Designing an antibody against a lactonase family protein

How can an antibody hold a surface that is part polar strand and part greasy loop? This site on a lactonase family protein from Altererythrobacter sp. BO-6 poses that problem. Its strands carry acidic and hydrophobic side chains along with backbone groups available for hydrogen bonding, while an adjoining loop presents prolines, a glutamine and a tyrosine. Binding has not been measured, and every structure and outcome here comes from a computational model.

Target sequence: MPSTDVITGSLFVANKRGNSLSLIDLATGEETNRVDSCANPHELATSPDGQHVALACYGGTTVDIFRTGDLSKVKSIELGANARPHGIVWQQDEAIGRDTIFVTAEGRQSAFAIDYPLAPQPDITEISTSQRGSHMIAVSPDGSFAWTMNLGSGTVTLLDTGDARAVRSQEIGIEPEGDFNCAGRLDPLGFGTWFRQSVRARSNDARNS

Starting heavy and light variable domains: VH: EVQLQESGPSLVKPSQTLSLTCSVTGDIVSHRRWSWIRKFPGNKLEYMGYIEISGSTYYHPSLKSRISITRDTSKNQYYLQLNSVTTEDTATYYCARHPGDYWGQGTSVTVSS VL: DIVLTQSPATLSVTPGDSVSLSCRASQSIDEYLHWYQQKSHESPRLLIKYADIRASGIPSRFSGSGSGTDFTLSINSVETEDFGMYFCQQVYTYHSTFGGGTKLEIK

The predicted pose of the binder on its target:
Amino acid sequence: MPSTDVITGSLFVANKRGNSLSLIDLATGEETNRVDSCANPHELATSPDGQHVALACYGGTTVDIFRTGDLSKVKSIELGANARPHGIVWQQDEAIGRDTIFVTAEGRQSAFAIDYPLAPQPDITEISTSQRGSHMIAVSPDGSFAWTMNLGSGTVTLLDTGDARAVRSQEIGIEPEGDFNCAGRLDPLGFGTWFRQSVRARSNDARNS
Amino acid sequence: EVQLQESGPSLVKPSQTLSLTCSVTGDIVSHRRWSWIRKFPGNKLEYMGYIEISGSTYYHPSLKSRISITRDTSKNQYYLQLNSVTTEDTATYYCARHPGDYWGQGTSVTVSS
Amino acid sequence: DIVLTQSPATLSVTPGDSVSLSCRASQSIDEYLHWYQQKSHESPRLLIKYADIRASGIPSRFSGSGSGTDFTLSINSVETEDFGMYFCQQVYTYHSTFGGGTKLEIK
């Protein structure tokens, strides 16, 4: 079996205060490209085929999409006033081959589903969480459900993406006073398992992130 | 159970403005893209334009000088305004949700003196 | 404007036949084409979106294929409720256009 110790590939970094996007070659650890971005960029999501990266433009109202090879910007998707996009996932529905970007909009108490994000006219749907500060998002493997973590309200919201509605919101478990760790990551292979593990671990871990 | 219902006049005189309302239940107007489409006598469909979730509008170039699509989120409605109508604007008008999965029943509008 | 040419204009078939309807675009529109059914006195019904994705609630006897300029809607074993008009729509540009339609009628 080949060794898996060799580090290769690309790392994309959103420079929040520098309003830029960097490309780092993992084999060398060196920055090989940097481009201007929207203001205060936050989370990133790469497309399943690796050809594009989507950027949550927290300082504005858009999701911007760049080509991974040269960091050229190929799209800017407008979400509307006060969107402040943050948590972002780029997923493909394996059954039908549809690409969808899911992104929270902290300023709108919502998440957005952006179907066919590279199409000339993406199909954009806003899904209200009715909770303040919709921040992080995790999506089921088939894209039919999502959870948002709402920092302003201290809740998580289950969304039905097919019906474009919040199913329920519930207070975040037994978090020690004000020390909720938001370091969880989306796992495209195990959304439900990842979410349960992340919730269990946070109830026992009082470190900030 | 998303439902769309067109309402407005069935008869409009030439040179006047046609104003139609689409009332939406089971969905939120500001959360989706909404369109107006019309079907002429002879079964020809024309996509008139749409309003996007941002509030931006896009219109077919042949109508751009006389069409307006607006919305009112408090009433959960969106509107078509078509100025300076002629008898060639006689058609059945539909409101529809993108990507075309829900349509109103259509409203027949005749333009004649 | 992107012109969509549907052929044939009329297709007469017997229930149980399998049929194919053609939509040809005047320029490449990649996969950005929808198919609709419209029966007399009814609103259009979305059948296929983005060339080959069946809309919710649409029977599996309907399928779509194609990309670029040539697109096909297939109906396997036509049923009596399938007779009516069929339209394609390009959604490649913001000023979308429809084809002229194909009438599917009983022989």
């Amino acid at each position: 079996m080949p060794s898996t110790d060799v580090i290769t590939g690309s790392l994309f970094v959103a420079n929040k205060r520098g309003n830029s996007l960097s490309l780092i070659d993992l084999a060398t650890g060196e920055e090989t490209n940097r481009v201007d971005s929207c203001a205060n960029p936050h989370e990133l999501a790469t497309s399943p085929d690796g050809q594009h990266v989507a950027l949550a433009c927290y300082g504005g109202t858009t999701v911007d999409i760049f080509r991974t090879g040269d960091l050229s910007k190929v799209k800017s998707i407008e979400l509307g006033a006060n969107a402040r996009p943050h948590g972002i996932v780029w997923q493909q529905d394996e059954a039908i081959g549809r690409d969808t970007i899911f992104v929270t909009a902290e300023g709108r108490q919502s998440a957005f589903a952006i179907d066919y994000p590279l199409a000339p006219q993406p199909d954009i749907t806003e899904i209200s969480t009715s909770q303040r500060g919709s921040h992080m998002i995790a999506v089921s493997p088939d894209g039919s459900f999502a959870w948002t973590m709402n920092l302003g309200s201290g809740t998580v919201t289950l969304l039905d993406t097919g019906d474009a509605r919040a199913v329920r919101s519930q207070e975040i478990g037994i978090e020690p006073e004000g020390d909720f760790n938001c370091a969880g990551r989306l796992d495209p292979l195990g959304f439900g398992t990842w979410f349960r593990q992340s919730v269990r671990a946070r109830s026992n871990d009082a470190r900030n992130s | 159970e998303v439902q769309l219902q067109e309402s407005g006049p069935s008869l409009v005189k030439p040179s006047q403005t046609l104003s139609l309302t689409c009332s939406v239940t089971g969905d939120i107007v500001s959360h989706r893209r909404w369109s107006w489409i019309r079907k002429f006598p002879g079964n020809k469909l024309e996509y008139m334009g749409y309003i996007e979730i941002s509030g931006s509008t896009y219109y077919h170039p042949s109508l751009k000088s006389r069409i307006s699509i607006t919305r009112d989120t408090s009433k959960n409605q969106y509107y078509l305004q078509l100025n300076s109508v002629t008898t060639e604007d006689t058609a059945t008008y539909y409101c529809a949700r993108h990507p075309g999965d829900y349509w109103g029943q259509g409203t027949s509008v005749t333009v004649s003196s | 404007d992107i012109v969509l040419t549907q052929s044939p204009a009329t297709l007469s078939v017997t229930p149980g036949d399998s049929v194919s309807l053609s939509c040809r675009a005047s320029q490449s529109i990649d996969e950005y084409l929808h198919w609709y059914q419209q029966k007399s006195h009814e609103s259009p019904r979305l059948l296929i979106k983005y060339a080959d994705i069946r809309a919710s609630g649409i029977p599996s006897r309907f399928s779509g294929s194609g990309s670029g300029t040539d697109f096909t809607l297939s109906i396997n074993s036509v049923e009596t409720e399938d007779f009516g008009m069929y339209f394609c729509q390009q959604v490649y540009t913001y000023h979308s256009t429809f084809g002229g339609g194909t009438k599917l009628e009983i022989k």

Residues are numbered sequentially along each chain, without a standard antibody scheme. Binder residues are marked heavy or light. At the start, the heavy chain mainly meets the target stretch from Gln121 to Glu126, and the light chain covers target Tyr116, Ala119 and Pro120. Each round is compared with the reference, the best design so far.

Round 1. Heavy Pro99 in CDR-H3 grazes target Asp123, and light Tyr50 in CDR-L2 packs against target Tyr116. What follows from heavy Pro99Gly with light Tyr50Ser?

Prediction: The pair is strongly deleterious to modelled binding and is discarded. No reliable pose emerges. A looser heavy loop or the loss of aromatic packing could be responsible, but the two cannot be separated.

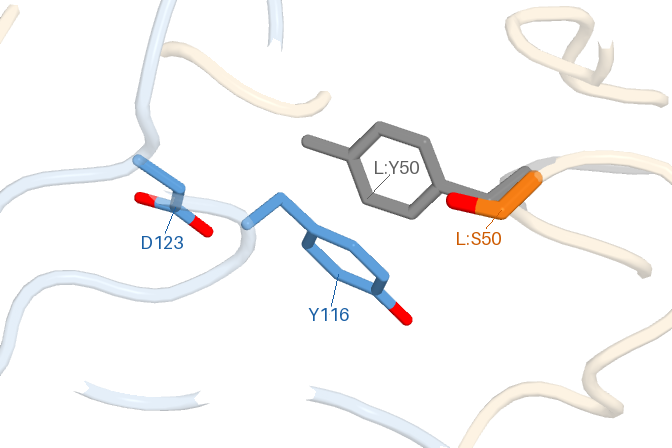
Light Tyr50Ser, laid onto the earlier design's pose near target Tyr116 and Asp123, with the old side chain gray, the new one orange and target residues blue, as in all close-ups. Only one of the repeated predictions is pictured each time, with dashes for its possible hydrogen bonds; the text counts only contacts that most of the models share.

Round 2. Light Tyr92 in CDR-L3 rests against target Pro120. What does light Tyr92Gly do?

Prediction: Predicted affinity rises, and this design becomes the reference. Gly92 hardly reaches Pro120, and light Ile53 loses its packing on target Tyr116. Lost contacts do not explain a gain, though removing the ring or freeing the backbone may let the loop settle more comfortably.

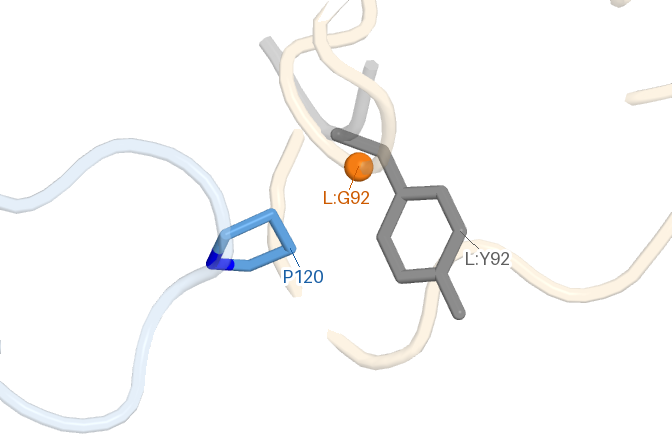
Light Tyr92Gly beside target Pro120.

Round 3. Next door, light Thr93 makes a hydrogen bond with target Gln121 that involves the backbone. How does light Thr93Tyr fare?

Prediction: Predicted binding is greatly reduced, so Thr93 stays. The hydrogen bond survives, and heavy Arg33 even gains one to the backbone of target Pro122. The contacts leave the drop unexplained; a large ring may suit this loop's shape poorly.

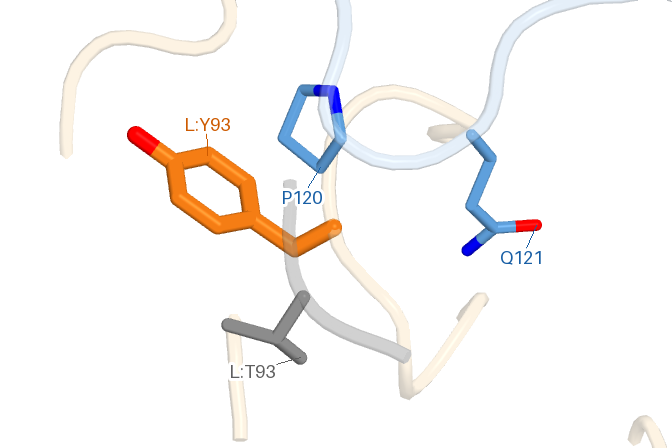
Light Thr93Tyr with target Pro120 and Gln121.

Round 4. Heavy His31 in CDR-H1 pairs backbone to backbone with target Glu126, makes a further hydrogen bond to that residue's main chain, and packs against it. What is the effect of heavy His31Tyr?

Prediction: Predicted affinity falls steeply, and His31 is kept. The model cannot place the variant with confidence. Histidine's compact ring, with nitrogens able to form hydrogen bonds, probably fits this strand in a way the longer tyrosine cannot.

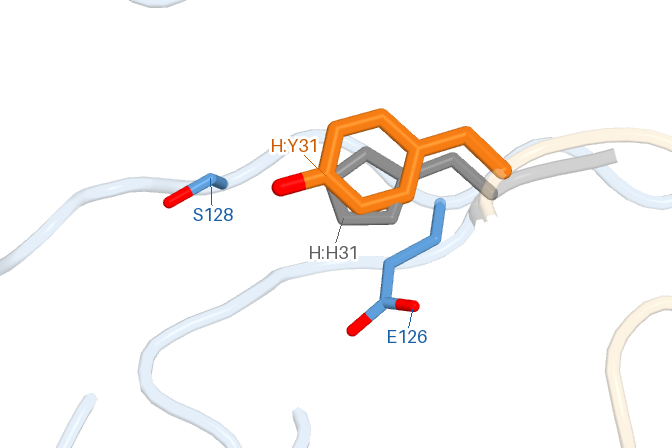
Heavy His31Tyr near target Glu126 and Ser128.

Round 5. Heavy Arg33 in CDR-H1 now hydrogen bonds to target Gln121 and lies against it, while heavy Ile53 in CDR-H2 packs on target Phe112 and Ile124. What happens with heavy Arg33Lys and heavy Ile53Met?

Prediction: Predicted affinity is far lower, and neither mutation is retained. There is no dependable pose to inspect. Lysine keeps the charge but changes the hydrogen-bonding geometry, and flexible methionine may fit the hydrophobic patch less snugly than branched isoleucine. Either could matter.

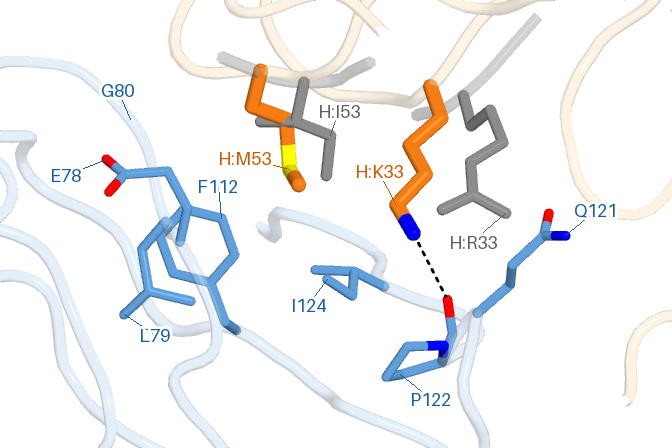
Heavy Arg33Lys and Ile53Met among target residues including Phe112, Gln121, Pro122 and Ile124.

Round 6. In CDR-L3, light Val91 brushes target Pro120 and Gln121, and light His95 has no consistent contact with the target. Where do light Val91Leu and light His95Ser lead?

Prediction: Predicted binding is improved, and both mutations enter the reference. Leu91 packs against Gln121, which Ser95 touches lightly. Leucine's longer reach and the room freed by serine may both help the loop fit around the glutamine, so neither earns the credit alone.

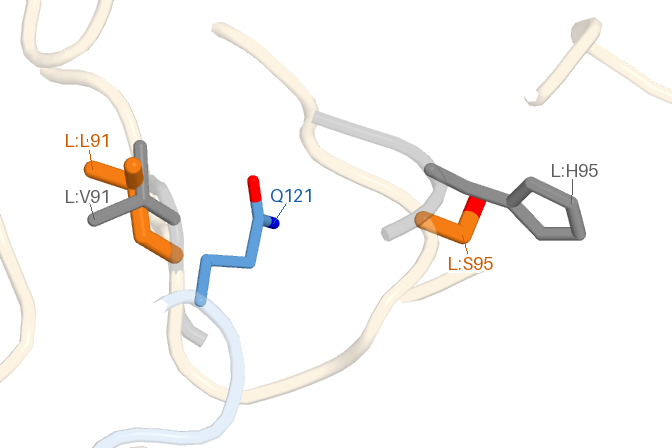
Light Val91Leu and His95Ser around target Gln121.

Round 7. Heavy His31 still holds target Glu126, and light Leu91 packs on target Gln121. What comes of heavy His31Arg with light Leu91Ile?

Prediction: The combination is predicted to be severely deleterious and is dropped. Its pose is too uncertain to read. Arginine might seem a natural partner for glutamate, but histidine's hydrogen bonds go to the backbone, where geometry probably matters more than charge. That fits round 4, although isoleucine's different branching may also contribute.

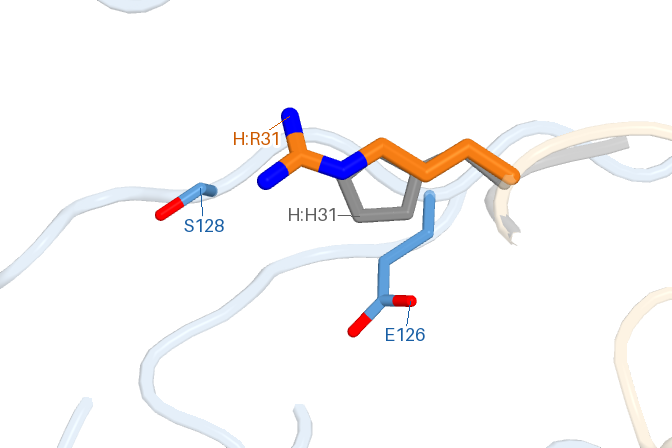
Heavy His31Arg near target Glu126 and Ser128.

Round 8. Heavy Arg33 hydrogen bonds to target Gln121. What does the shorter, uncharged side chain of heavy Arg33Gln bring?

Prediction: Predicted affinity is higher, making this the new reference. Gln33 hydrogen bonds to the backbone of target Pro122 and packs on target Ile124. Heavy Tyr50 gains packing on target Gln121 and heavy Ile53 on target Glu126, while light Leu91 eases away from Gln121. The compact amide seems to let the heavy chain sit more closely along the strand.

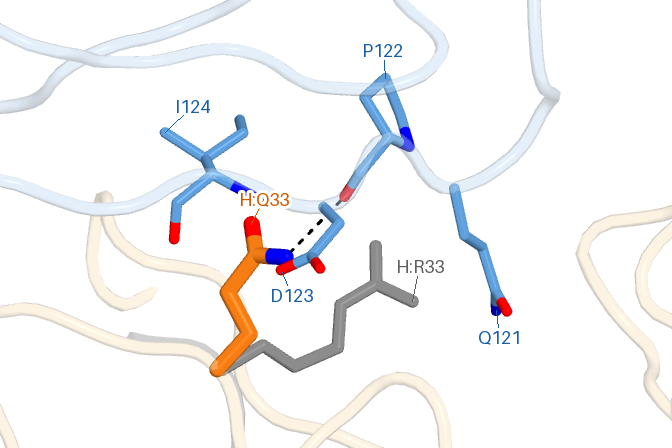
Heavy Arg33Gln beside target Gln121, Pro122, Asp123 and Ile124.

Round 9. Heavy Arg32 forms a salt bridge with target Asp123 and both hydrogen bonds to and packs on target Thr125. Light Leu91 now only skims target Pro120 and Gln121. How do heavy Arg32Val and light Leu91Phe compare?

Prediction: Predicted affinity falls, and the reference stands. Val32 keeps only the packing on Thr125, and Phe91 packs on Gln121. Valine may cover too little of the strand, or phenylalanine may crowd the light loop. The missing salt bridge need not be the cause.

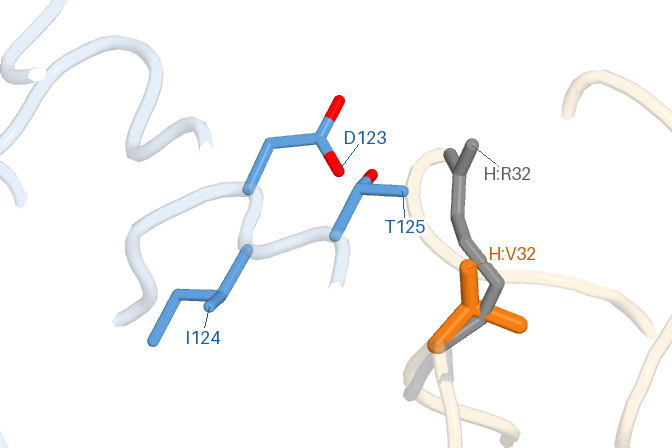
Heavy Arg32Val with target Asp123, Ile124 and Thr125.

Round 10. Heavy Gln33 engages the backbone of target Pro122 and the side of target Ile124, and light Tyr50 packs on target Tyr116. What results from heavy Gln33Arg with light Tyr50Asp?

Prediction: Predicted binding is sharply reduced, so both are set aside. Arg33 returns to target Gln121, where light Leu91 also packs again. Asp50 packs on Tyr116 and hydrogen bonds to it. Meanwhile heavy Tyr50, Ile53 and Pro99 lose their packing on target Gln121, Glu126 and Asp123, respectively. Undoing round 8 likely explains part of the drop, and a negative charge facing an acidic target may add to it.

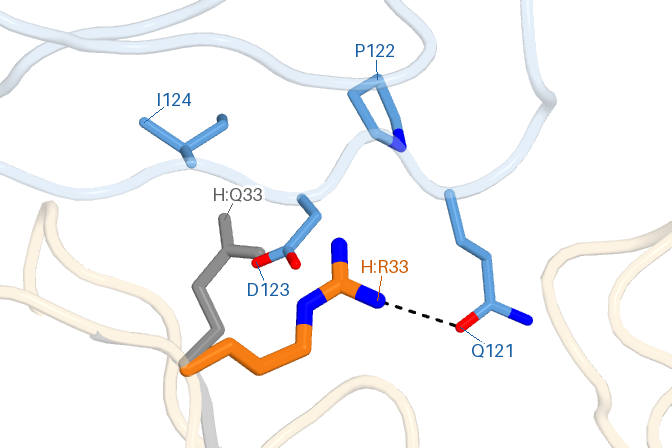
Heavy Gln33Arg beside target Gln121, Pro122, Asp123 and Ile124.

Round 11. Heavy Ser54 in CDR-H2 lies against target Glu78. What does heavy Ser54Pro change?

Prediction: The mutation is predicted to be neutral, and Ser54 remains. Pro54 packs on both Glu78 and target Gly80. Heavy Gln33 gains a hydrogen bond to the backbone of target Ile124, but heavy Ile53 slips off target Glu126. These shifts may cancel, and the serine hydroxyl appears dispensable.

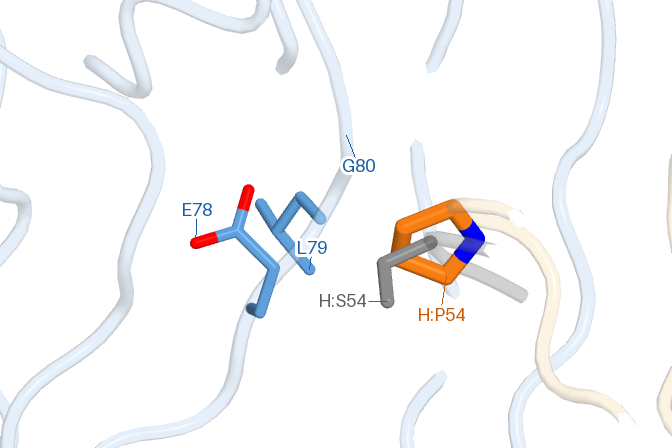
Heavy Ser54Pro next to target Glu78, Leu79 and Gly80.

Round 12. Light Tyr50 packs on target Tyr116, while light Leu91 is in faint contact with target Pro120 and Gln121. What about light Tyr50Asn with light Leu91Met?

Prediction: Predicted binding is essentially unchanged, and the pair is not adopted. Asn50 still packs on Tyr116, and Met91 just reaches Pro120. Unless the two offset each other, light position 50 does not require an aromatic ring.

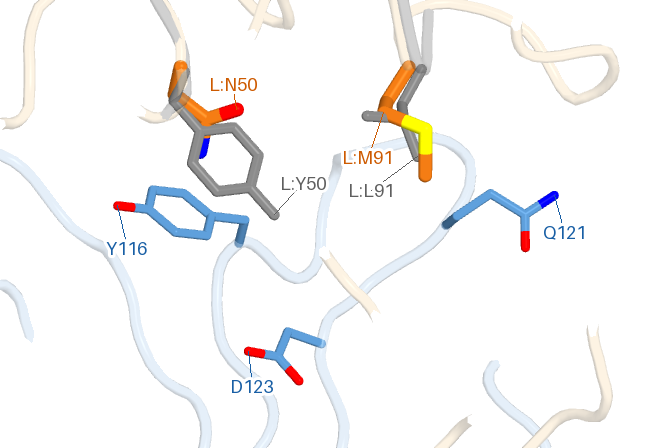
Light Tyr50Asn and Leu91Met with target Tyr116, Gln121 and Asp123.

Round 13. Heavy Arg32 pairs with target Asp123 and both bonds to and rests on target Thr125. How does heavy Arg32Phe turn out?

Prediction: Predicted affinity holds about level, and Arg32 stays in the reference. Phe32 packs on Thr125 without either polar interaction. Heavy Ile53 shifts from target Thr125 and Glu126 toward target Leu79. The salt bridge thus looks replaceable, perhaps because a broad side chain covers the strand well enough, which valine may not have done in round 9.

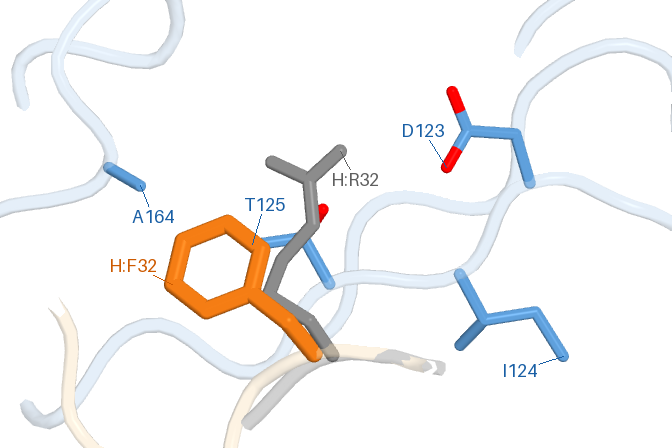
Heavy Arg32Phe near target Asp123, Ile124, Thr125 and Ala164.

Round 14. Light Ile53 in CDR-L2 packs against target Ile96 and Tyr116. What is the effect of light Ile53Leu?

Prediction: Predicted affinity scarcely moves, so the isoleucine is kept. Leu53 retains the contact with Ile96 and gives up Tyr116. This patch seems to accept either hydrophobic shape.

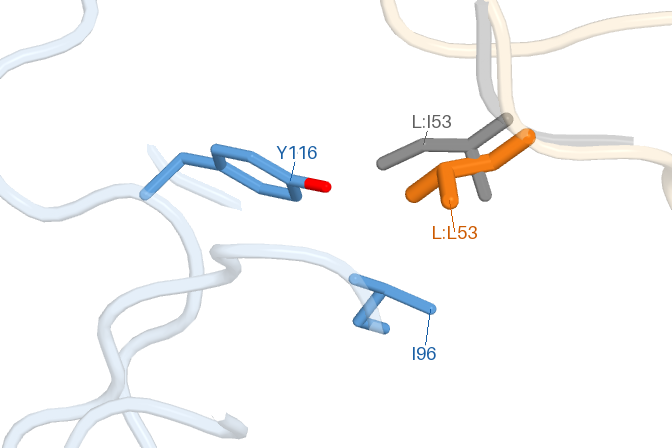
Light Ile53Leu with target Ile96 and Tyr116.

Round 15. Heavy His98 in CDR-H3 packs on target Gln121 and hydrogen bonds to its backbone. Light Tyr94 in CDR-L3 packs on target Pro120 and has a backbone-mediated hydrogen bond with Gln121. What follows from heavy His98Leu and light Tyr94Leu?

Prediction: Together they are predicted to be neutral, and neither is carried forward. Light Leu94 preserves both of the tyrosine's interactions, suggesting that they do not depend on a ring. Heavy Leu98 only grazes Gln121 and target Asp123, and heavy Pro99 loses its packing on Asp123, at no evident net cost.

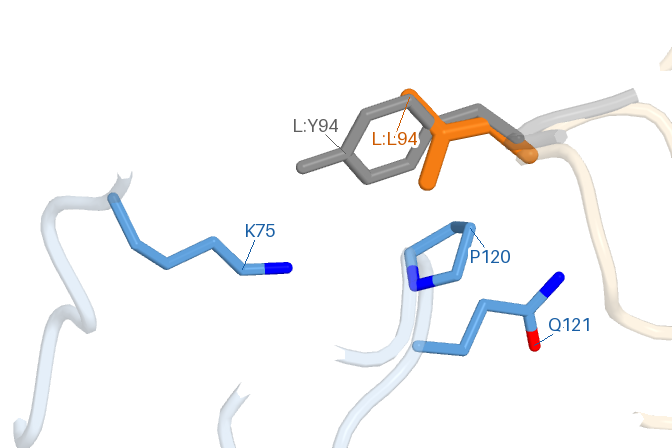
Light Tyr94Leu with target Lys75, Pro120 and Gln121.

Round 16. Heavy Ser54 touches target Glu78, and light Ile53 covers target Ile96 and Tyr116. What do heavy Ser54Arg and light Ile53Glu do?

Prediction: Predicted affinity drops heavily, and the reference is unchanged. The model finds no trustworthy pose. Glutamate puts a charge against a hydrophobic patch, and arginine may be too bulky where serine and proline both fit, despite the nearby Glu78. Either or both could be at fault.

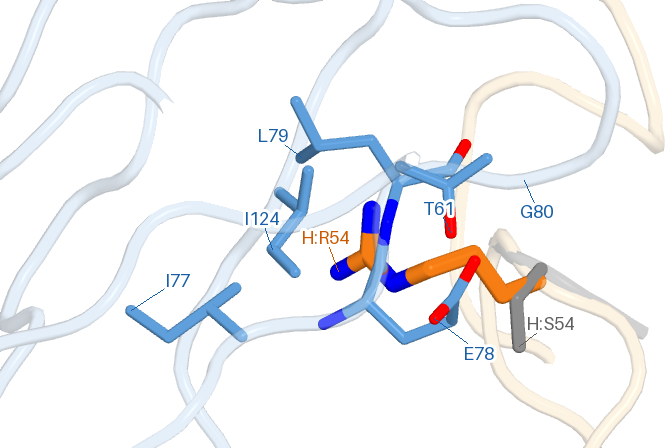
Heavy Ser54Arg, laid onto the earlier design's pose, near target Ile77, Glu78, Leu79 and Gly80.

The best design is the reference from round 8, carrying heavy Arg33Gln and light Val91Leu, Tyr92Gly and His95Ser. Its predicted affinity is far higher than that of the start, and its interface is modelled with confidence.

Final sequences: VH: EVQLQESGPSLVKPSQTLSLTCSVTGDIVSHRQWSWIRKFPGNKLEYMGYIEISGSTYYHPSLKSRISITRDTSKNQYYLQLNSVTTEDTATYYCARHPGDYWGQGTSVTVSS VL: DIVLTQSPATLSVTPGDSVSLSCRASQSIDEYLHWYQQKSHESPRLLIKYADIRASGIPSRFSGSGSGTDFTLSINSVETEDFGMYFCQQLGTYSSTFGGGTKLEIK

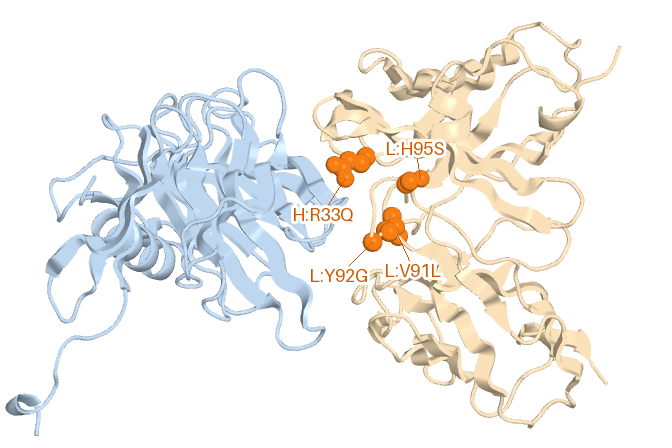
The whole final complex, with the target pale blue, the binder pale orange and side chains that differ from the start as orange spheres.

So what does this target want? The predictions favor a binder that follows the target from Pro120 to Glu126 and hydrogen bonds to its backbone. They favor histidine at heavy 31 against target Glu126, and glutamine at heavy 33 against target Pro122 and Ile124. Heavy 32 takes a large side chain over target Thr125, either arginine or phenylalanine. Heavy Ile53 supplies hydrophobic packing on target Phe112 and Ile124, with a compact residue at heavy 54 beside target Glu78.

On the light chain, the predictions favor glycine at 92, threonine at 93, and leucine at 91 together with serine at 95. Tyrosine or leucine at light 94 covers target Pro120, an uncharged tyrosine or asparagine at light 50 meets target Tyr116, and isoleucine or leucine at light 53 meets target Ile96.

The predictions argue against tyrosine at light 92 or 93 and against replacing heavy His31 with something longer. With less certainty, because these mutations came in pairs, they also discourage acidic residues facing target Tyr116 and arginine at heavy 31 or 54, even with a target glutamate close by.